# Substitutions in a nanobody against pyridoxamine 5'-phosphate oxidase

Target, from a Chloroflexota bacterium: MNIPEPERPHMPDSFGFSIEDYPFEPMSWQWVTEQLQTARNYWVATTRPSGRPHSVPVWGVWVDDAFHFATDPKGVTARNLIENPESVVNLESGDEVVILEGRFELHDSTPAIQVAFNAKYDMPWGEDETIPVFTLRVKKALAWTEANFPSNATRWRF

Starting nanobody (VHH): EVQLVESGGGLVQPGGSLRLSCAASGFYFVFYAMSWVRQAPGKGLEWIGRIRIQGSTDYNPSLKSLVTISRDNSKNTLYLQMNSLRAEDTATYYCATDNAPGGPSRLDYWGQGTTVTVSS

The two are predicted to dock like this:
Amino acid sequence: MNIPEPERPHMPDSFGFSIEDYPFEPMSWQWVTEQLQTARNYWVATTRPSGRPHSVPVWGVWVDDAFHFATDPKGVTARNLIENPESVVNLESGDEVVILEGRFELHDSTPAIQVAFNAKYDMPWGEDETIPVFTLRVKKALAWTEANFPSNATRWRF
Amino acid sequence: EVQLVESGGGLVQPGGSLRLSCAASGFYFVFYAMSWVRQAPGKGLEWIGRIRIQGSTDYNPSLKSLVTISRDNSKNTLYLQMNSLRAEDTATYYCATDNAPGGPSRLDYWGQGTTVTVSS
Repeated sequence: MNIPEPERPHMPDSFGFSIEDYPFEPMSWQWVTEQLQTARNYWVATTRPSGRPHSVPVWGVWVDDAFHFATDPKGVTARNLIENPESVVNLESGDEVVILEGRFELHDSTPAIQVAFNAKYDMPWGEDETIPVFTLRVKKALAWTEANFPSNATRWRF
Repeated sequence: EVQLVESGGGLVQPGGSLRLSCAASGFYFVFYAMSWVRQAPGKGLEWIGRIRIQGSTDYNPSLKSLVTISRDNSKNTLYLQMNSLRAEDTATYYCATDNAPGGPSRLDYWGQGTTVTVSS
């Protein structure tokens, strides 16, 4: 994965200040990947056939520069992603923020994904497991911390 | 309603080839790894192999040189190609879903089977 140059996201003026009054002090991509690797829960937003939003927390792993998760093939999340693969994935914190936008694709799990999942969640995901994963192809990432917002608000466009 | 319907069975001479099909409906076929299993008359079930959603396969080592499993996700169809058939390949052939996470009973939905008879 080639990591693009970080850029300042578009932010309209609010709260009586202008973004141009703050230095741009971008988050590093390494910080983002560390947050993605260490998080235990990920919120996955999907779209129902009606257009109504759907959001659930999932277990997942960051492996080979991509986010992977598994879900019940009979469930709402799986149906929504098969019908419309566009999604947003965010971590739990509003104070240390990571948001990924992109498209999910179905893939067979790889040994690397299985090892990461087993290590993180103590699950017996073995090489004979046939459950597929949804893998996020990231188009855009956003990150910041509340403590340094808006100076460190950062966007990557892939 | 989940349905798996095998077809393509019949009588074939020794040394011949045969392609079986399994038509799937009532579920998202693209989500499921699939297996083929056979049962010769008076014998137990014998697992043939499986295919994952992107086409990677595992085969019963005793059958690996004789069979090829493939799938067409756009047609919701699973295939079993069998070559160099012998009398001992006479059996009923079943397809099944192979997506039971972490459990000993990994084959969940089964077809009714199609019969292959290898005889002169």

The site combined a largely nonpolar target patch (Pro73, Ala78, Ile82, Leu106, Pro132, Phe134), strand residues His107 and Asp108, and a loop around Asp128 and Thr130. The binder's CDR1 covered the patch, CDR2 met the strand, and CDR3 lay along the loop.

All structures and outcomes were computed, with effects judged by comparing predicted interfaces, and none was measured. Every substitution was in the binder, and numbering is sequential along each chain, with no antibody scheme.

## 1. Asp58→Lys

Asp58→Lys improved predicted binding over the starting design. In CDR2, Asp58 had made no lasting contact, whereas lysine lay against target Asp128 and formed a salt bridge. A longer, positive side chain probably suited this acidic loop. Binder Arg52 also gained a salt bridge to target Asp108 and hydrogen bonds to the target backbone at Ser109 and Glu129. Lys58 was kept.

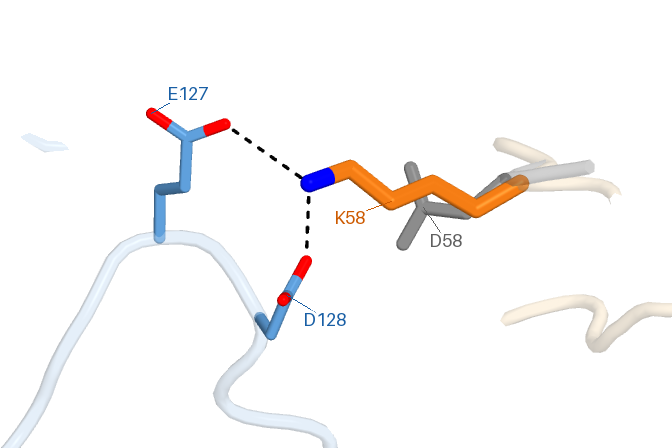
Asp58→Lys near target Glu127 and Asp128, with the old side chain gray, the new one orange and target residues blue. Throughout, dashed lines are the polar contacts of just the one model drawn; a bond that most other predictions lack is treated as absent in the text.

## 2. Lys58→Pro

With Lys58→Pro in place, predicted binding fell sharply. Lysine had paired with target Asp128, but this mutant could not be placed reliably on the target. Proline cannot form that salt bridge and may also have distorted the backbone. Lys58 stayed.

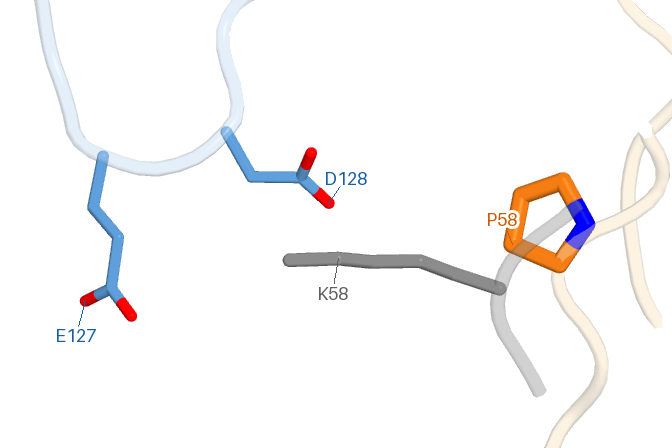
Lys58→Pro near target Glu127 and Asp128.

## 3. Ser56→Phe + Arg106→Lys

Ser56→Phe + Arg106→Lys seemed to hurt predicted binding badly. Binder Ser56 had only grazed target Asp108, while binder Arg106 had hydrogen-bonded to the backbone of target Asp128. No trustworthy pose emerged. Added bulk in CDR2 or shorter reach in CDR3 could have been responsible, and both substitutions were dropped.

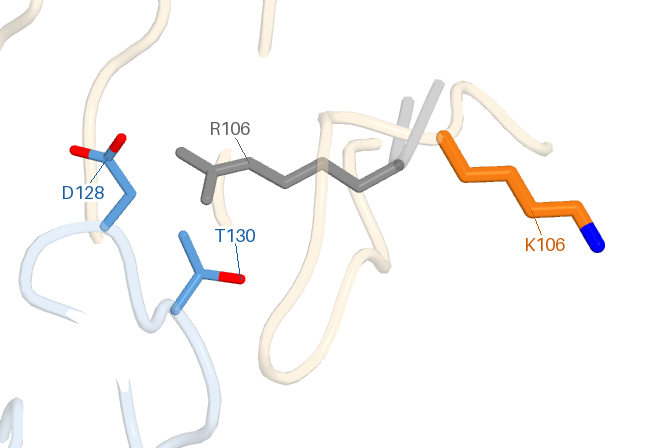
Arg106→Lys near target Asp128 and Thr130.

## 4. Phe31→Leu

Given Phe31→Leu, the nanobody was predicted to bind more strongly. Phe31 in CDR1 had touched target Pro73, Ala78, Ile82, Leu106, Pro132 and Phe134. Leucine retained all but Pro132, suggesting that a smaller hydrophobe fitted the patch more comfortably.

Elsewhere, binder Val30 met target Leu106, and binder Arg50 and Ala100 gained hydrogen bonds to target Glu127 and Thr130, respectively. Those from binder Gln54 to target His107 and binder Tyr109 to target Lys74 disappeared. Leu31 was carried forward.

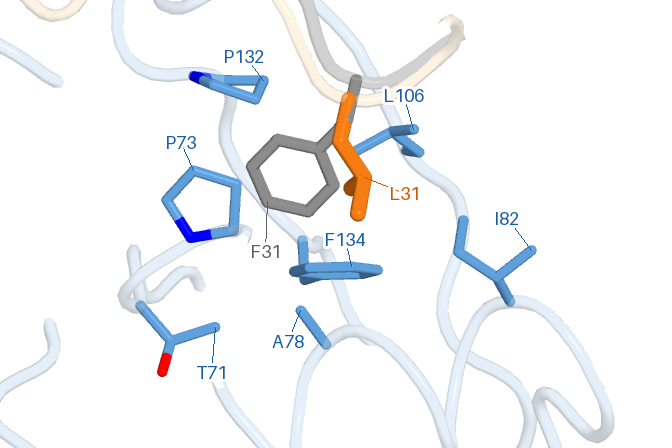
Phe31→Leu among target Pro73, Ala78, Ile82, Leu106, Pro132 and Phe134.

## 5. Leu31→Ile

Leu31→Ile brought essentially no predicted change from the best design so far. Isoleucine traded target Ala78 for Pro132, and binder Val30 picked up target Ile82. The patch apparently accepted either aliphatic shape at this size. Leu31 remained.

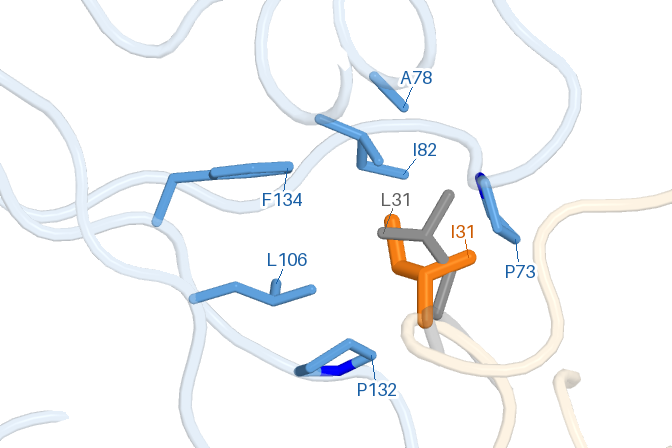
Leu31→Ile among target Pro73, Ala78, Ile82, Leu106, Pro132 and Phe134.

## 6. Tyr32→Phe + Arg52→Ser

Tyr32→Phe + Arg52→Ser improved modelled binding over the best design so far. In CDR1, Phe32 kept tyrosine's contact with target Pro73 and added Lys74. In CDR2, Arg52 had rested against target Asp108 and Thr130 and bonded to the Ser109 backbone; the much smaller serine instead hydrogen-bonded to Asp108.

Binder Arg50 switched its hydrogen bond from the backbone of target Glu127 to that of Thr130. Binder Lys58 and Pro101 picked up packing against target Asp128 and Trp125, respectively, while binder Val30 and Ala33 lost theirs against Leu106 and Thr130. Trimming the side chains may have let the loops settle, but neither substitution could be credited alone. Both were kept.

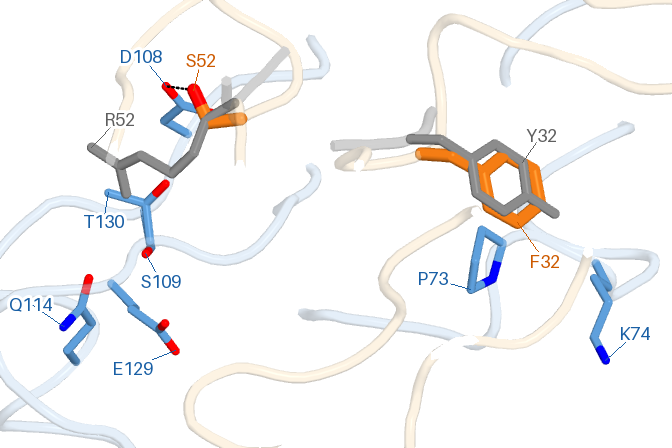
Tyr32→Phe + Arg52→Ser near target Pro73, Lys74, Asp108, Ser109 and Thr130.

## 7. Leu31→Phe

With Leu31→Phe in place, predicted binding dropped steeply. The ring touched the same target residues as leucine, so the contacts did not explain the loss. Crowding was plausible and agreed with mutant 4. Leu31 stayed.

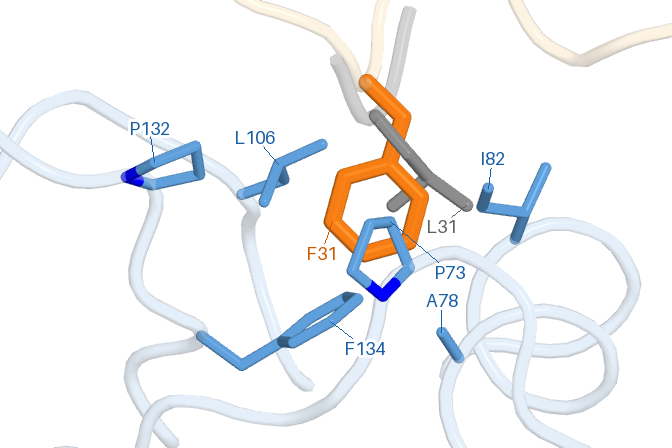
Leu31→Phe among target Pro73, Ala78, Ile82, Leu106 and Phe134.

## 8. Gly102→Asn

Gly102→Asn seemed not to matter for predicted binding. This CDR3 glycine had no persistent contact by then, and asparagine merely brushed target Glu129, suggesting a peripheral position. Binder Lys58 lost its packing against target Asp128 without evident cost. Gly102 was retained.

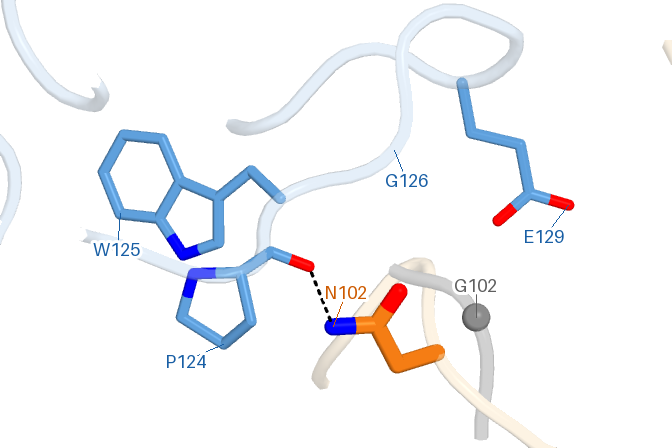
Gly102→Asn near target Pro124, Trp125, Gly126 and Glu129.

## 9. Leu31→His

Carrying Leu31→His, the nanobody was expected to bind far less strongly. Leucine had sat among target Pro73, Ala78, Ile82, Leu106 and Phe134, whereas the mutant had no dependable pose. Burying a polar ring among these hydrophobes was probably costly. Histidine was discarded.

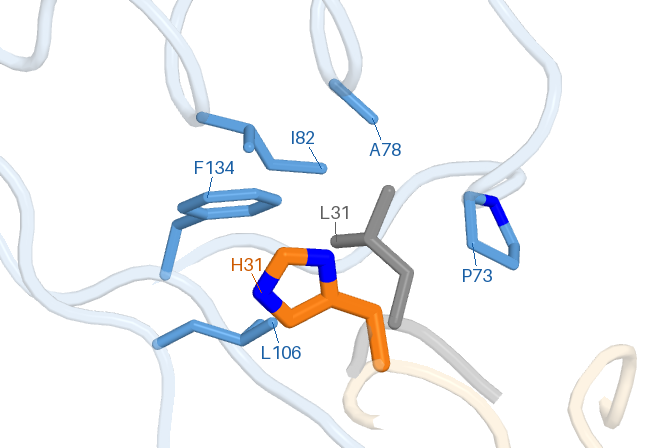
Leu31→His among target Pro73, Ala78, Ile82, Leu106 and Phe134.

## 10. Gln54→Lys

Gln54→Lys was a predicted regression from the best design so far. In CDR2, Gln54 had lain against target His107 and Asp108, with hydrogen bonds to Asp108 involving each partner's backbone. Lysine still touched Asp108 but bonded to the backbone of target Leu106 instead. Its positive charge apparently did not make up for the lost interactions, and Gln54 stayed.

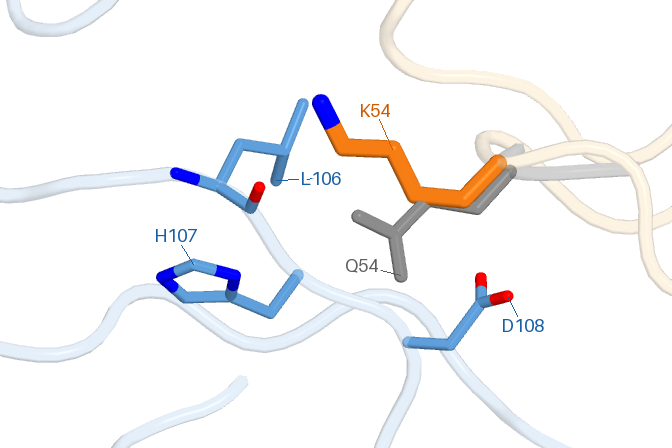
Gln54→Lys beside target Leu106, His107 and Asp108.

## 11. Val30→Thr

After Val30→Thr, computed binding deteriorated versus the best design so far. Both CDR1 side chains only skimmed target Ile82 and Leu106, while contact with target Ile131 passed from binder Pro101 to Ala100. These shifts offered little explanation, though a hydroxyl may have been unwelcome at the nonpolar rim. Val30 remained.

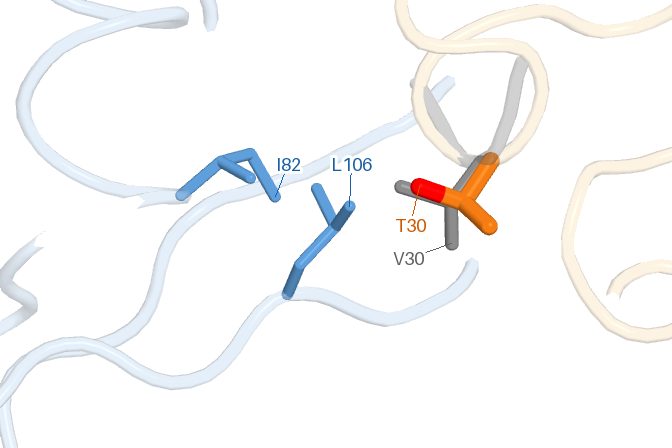
Val30→Thr near target Ile82 and Leu106.

## 12. Ile53→Met + Pro101→Val

With Ile53→Met + Pro101→Val in place, predicted binding fell a long way. Methionine preserved Ile53's contacts with target Leu106, His107 and Pro132 but lost its backbone hydrogen bond to Asp108. In CDR3, valine kept proline's contact with target Ile131 but not Trp125. Binder Arg50 also lost its bond to target Thr130, and Lys58 its packing against target Asp128. Either substitution could have unsettled the loops, and neither was kept.

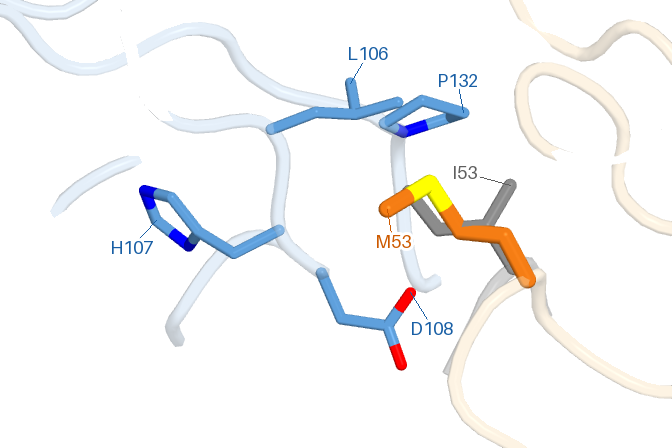
Ile53→Met beside target Leu106, His107, Asp108 and Pro132.

## 13. Gln54→Gly

Gln54→Gly seemed to make little difference to modelled binding. Glycine gave up glutamine's other contacts but kept the hydrogen bond from its own backbone to target Asp108, and binder Val30 regained target Leu106. Since lysine had lost that bond and fared worse, the main chain probably mattered most here. Gln54 was retained.

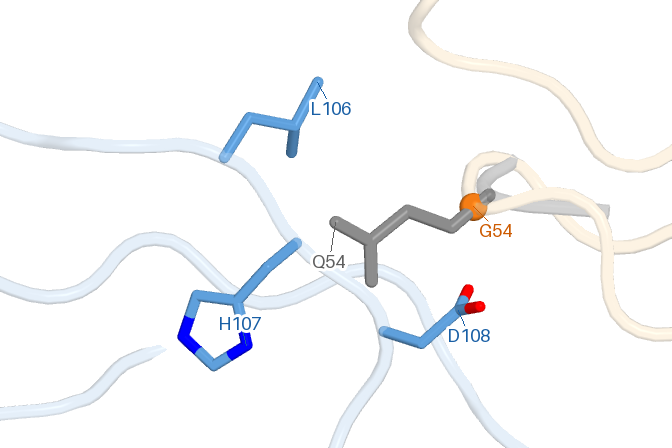
Gln54→Gly beside target Leu106, His107 and Asp108.

## 14. Ile53→Val

Given Ile53→Val, the nanobody was predicted to bind less strongly. Valine still reached target Leu106, His107 and Pro132 but, like methionine, lost the backbone hydrogen bond to Asp108. Binder Leu31 and Lys58 also lost packing against target Leu106 and Asp128, respectively. Isoleucine's shape may have held CDR2 in position, and it stayed.

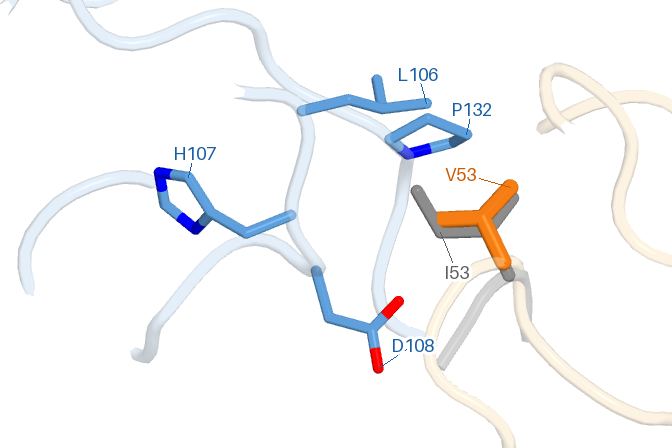
Ile53→Val beside target Leu106, His107, Asp108 and Pro132.

## 15. Tyr28→Trp + Leu31→Asp

Tyr28→Trp + Leu31→Asp was a large predicted regression from the best design so far. Tyr28 in CDR1 had lain along target helix residues Arg79, Ile82 and Glu83, hydrogen-bonding to Glu83, while Leu31 had filled the nonpolar patch. The mutant yielded no reliable pose. A buried charge was a likely problem, but tryptophan's bulk and missing hydroxyl could also have contributed. Neither was adopted.

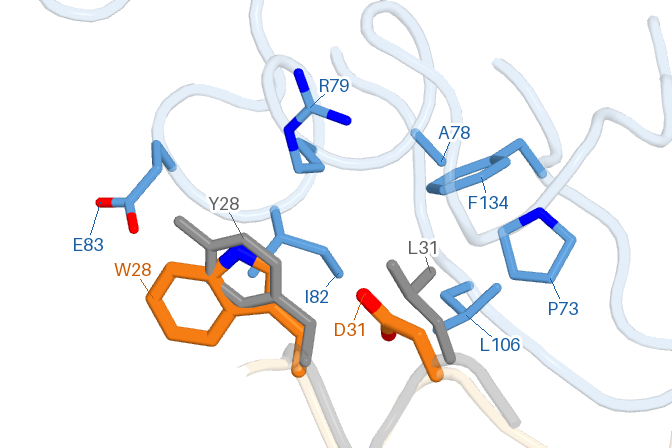
Tyr28→Trp + Leu31→Asp laid onto the earlier design's pose, near target Pro73, Arg79, Ile82, Glu83, Leu106 and Phe134.

## The best design and what the target wants

Mutant 6 was best overall, with a confident modelled interface and far better predicted binding than the start. It carried Phe31→Leu + Tyr32→Phe + Arg52→Ser + Asp58→Lys.

Its sequence: EVQLVESGGGLVQPGGSLRLSCAASGFYFVLFAMSWVRQAPGKGLEWIGRISIQGSTKYNPSLKSLVTISRDNSKNTLYLQMNSLRAEDTATYYCATDNAPGGPSRLDYWGQGTTVTVSS

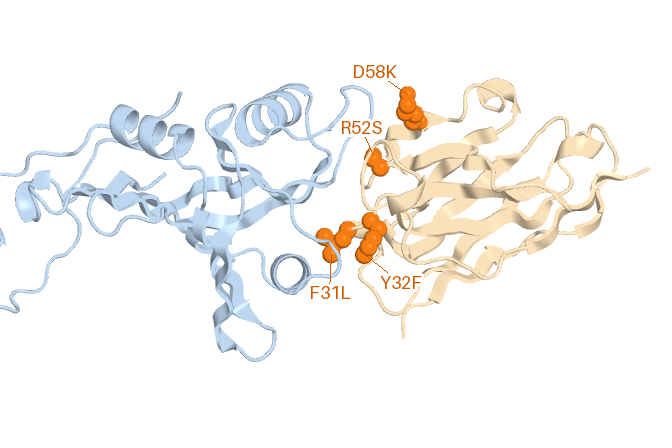
The whole final complex, with the target pale blue, the binder pale orange and side chains that differ from the start as orange spheres.

The predictions favored a medium aliphatic side chain, leucine or isoleucine, at binder position 31 for the nonpolar patch. In CDR2 they favored isoleucine at 53, backbone hydrogen bonds from 53 and 54 to target Asp108, and a positive lysine at 58 facing target Asp128. Aromatic Phe32 and small, polar Ser52 were favored as a pair.

Around this core, binder Tyr28 met the target helix, Arg50 and Pro101 engaged the target loop, and the binder's own Asp108 formed a salt bridge with target Lys74, which binder Tyr109 also touched. Their separate contributions were not tested.

The predictions argued against rings and probably charge at binder position 31, threonine at 30, valine at 53, lysine at 54 and proline at 58.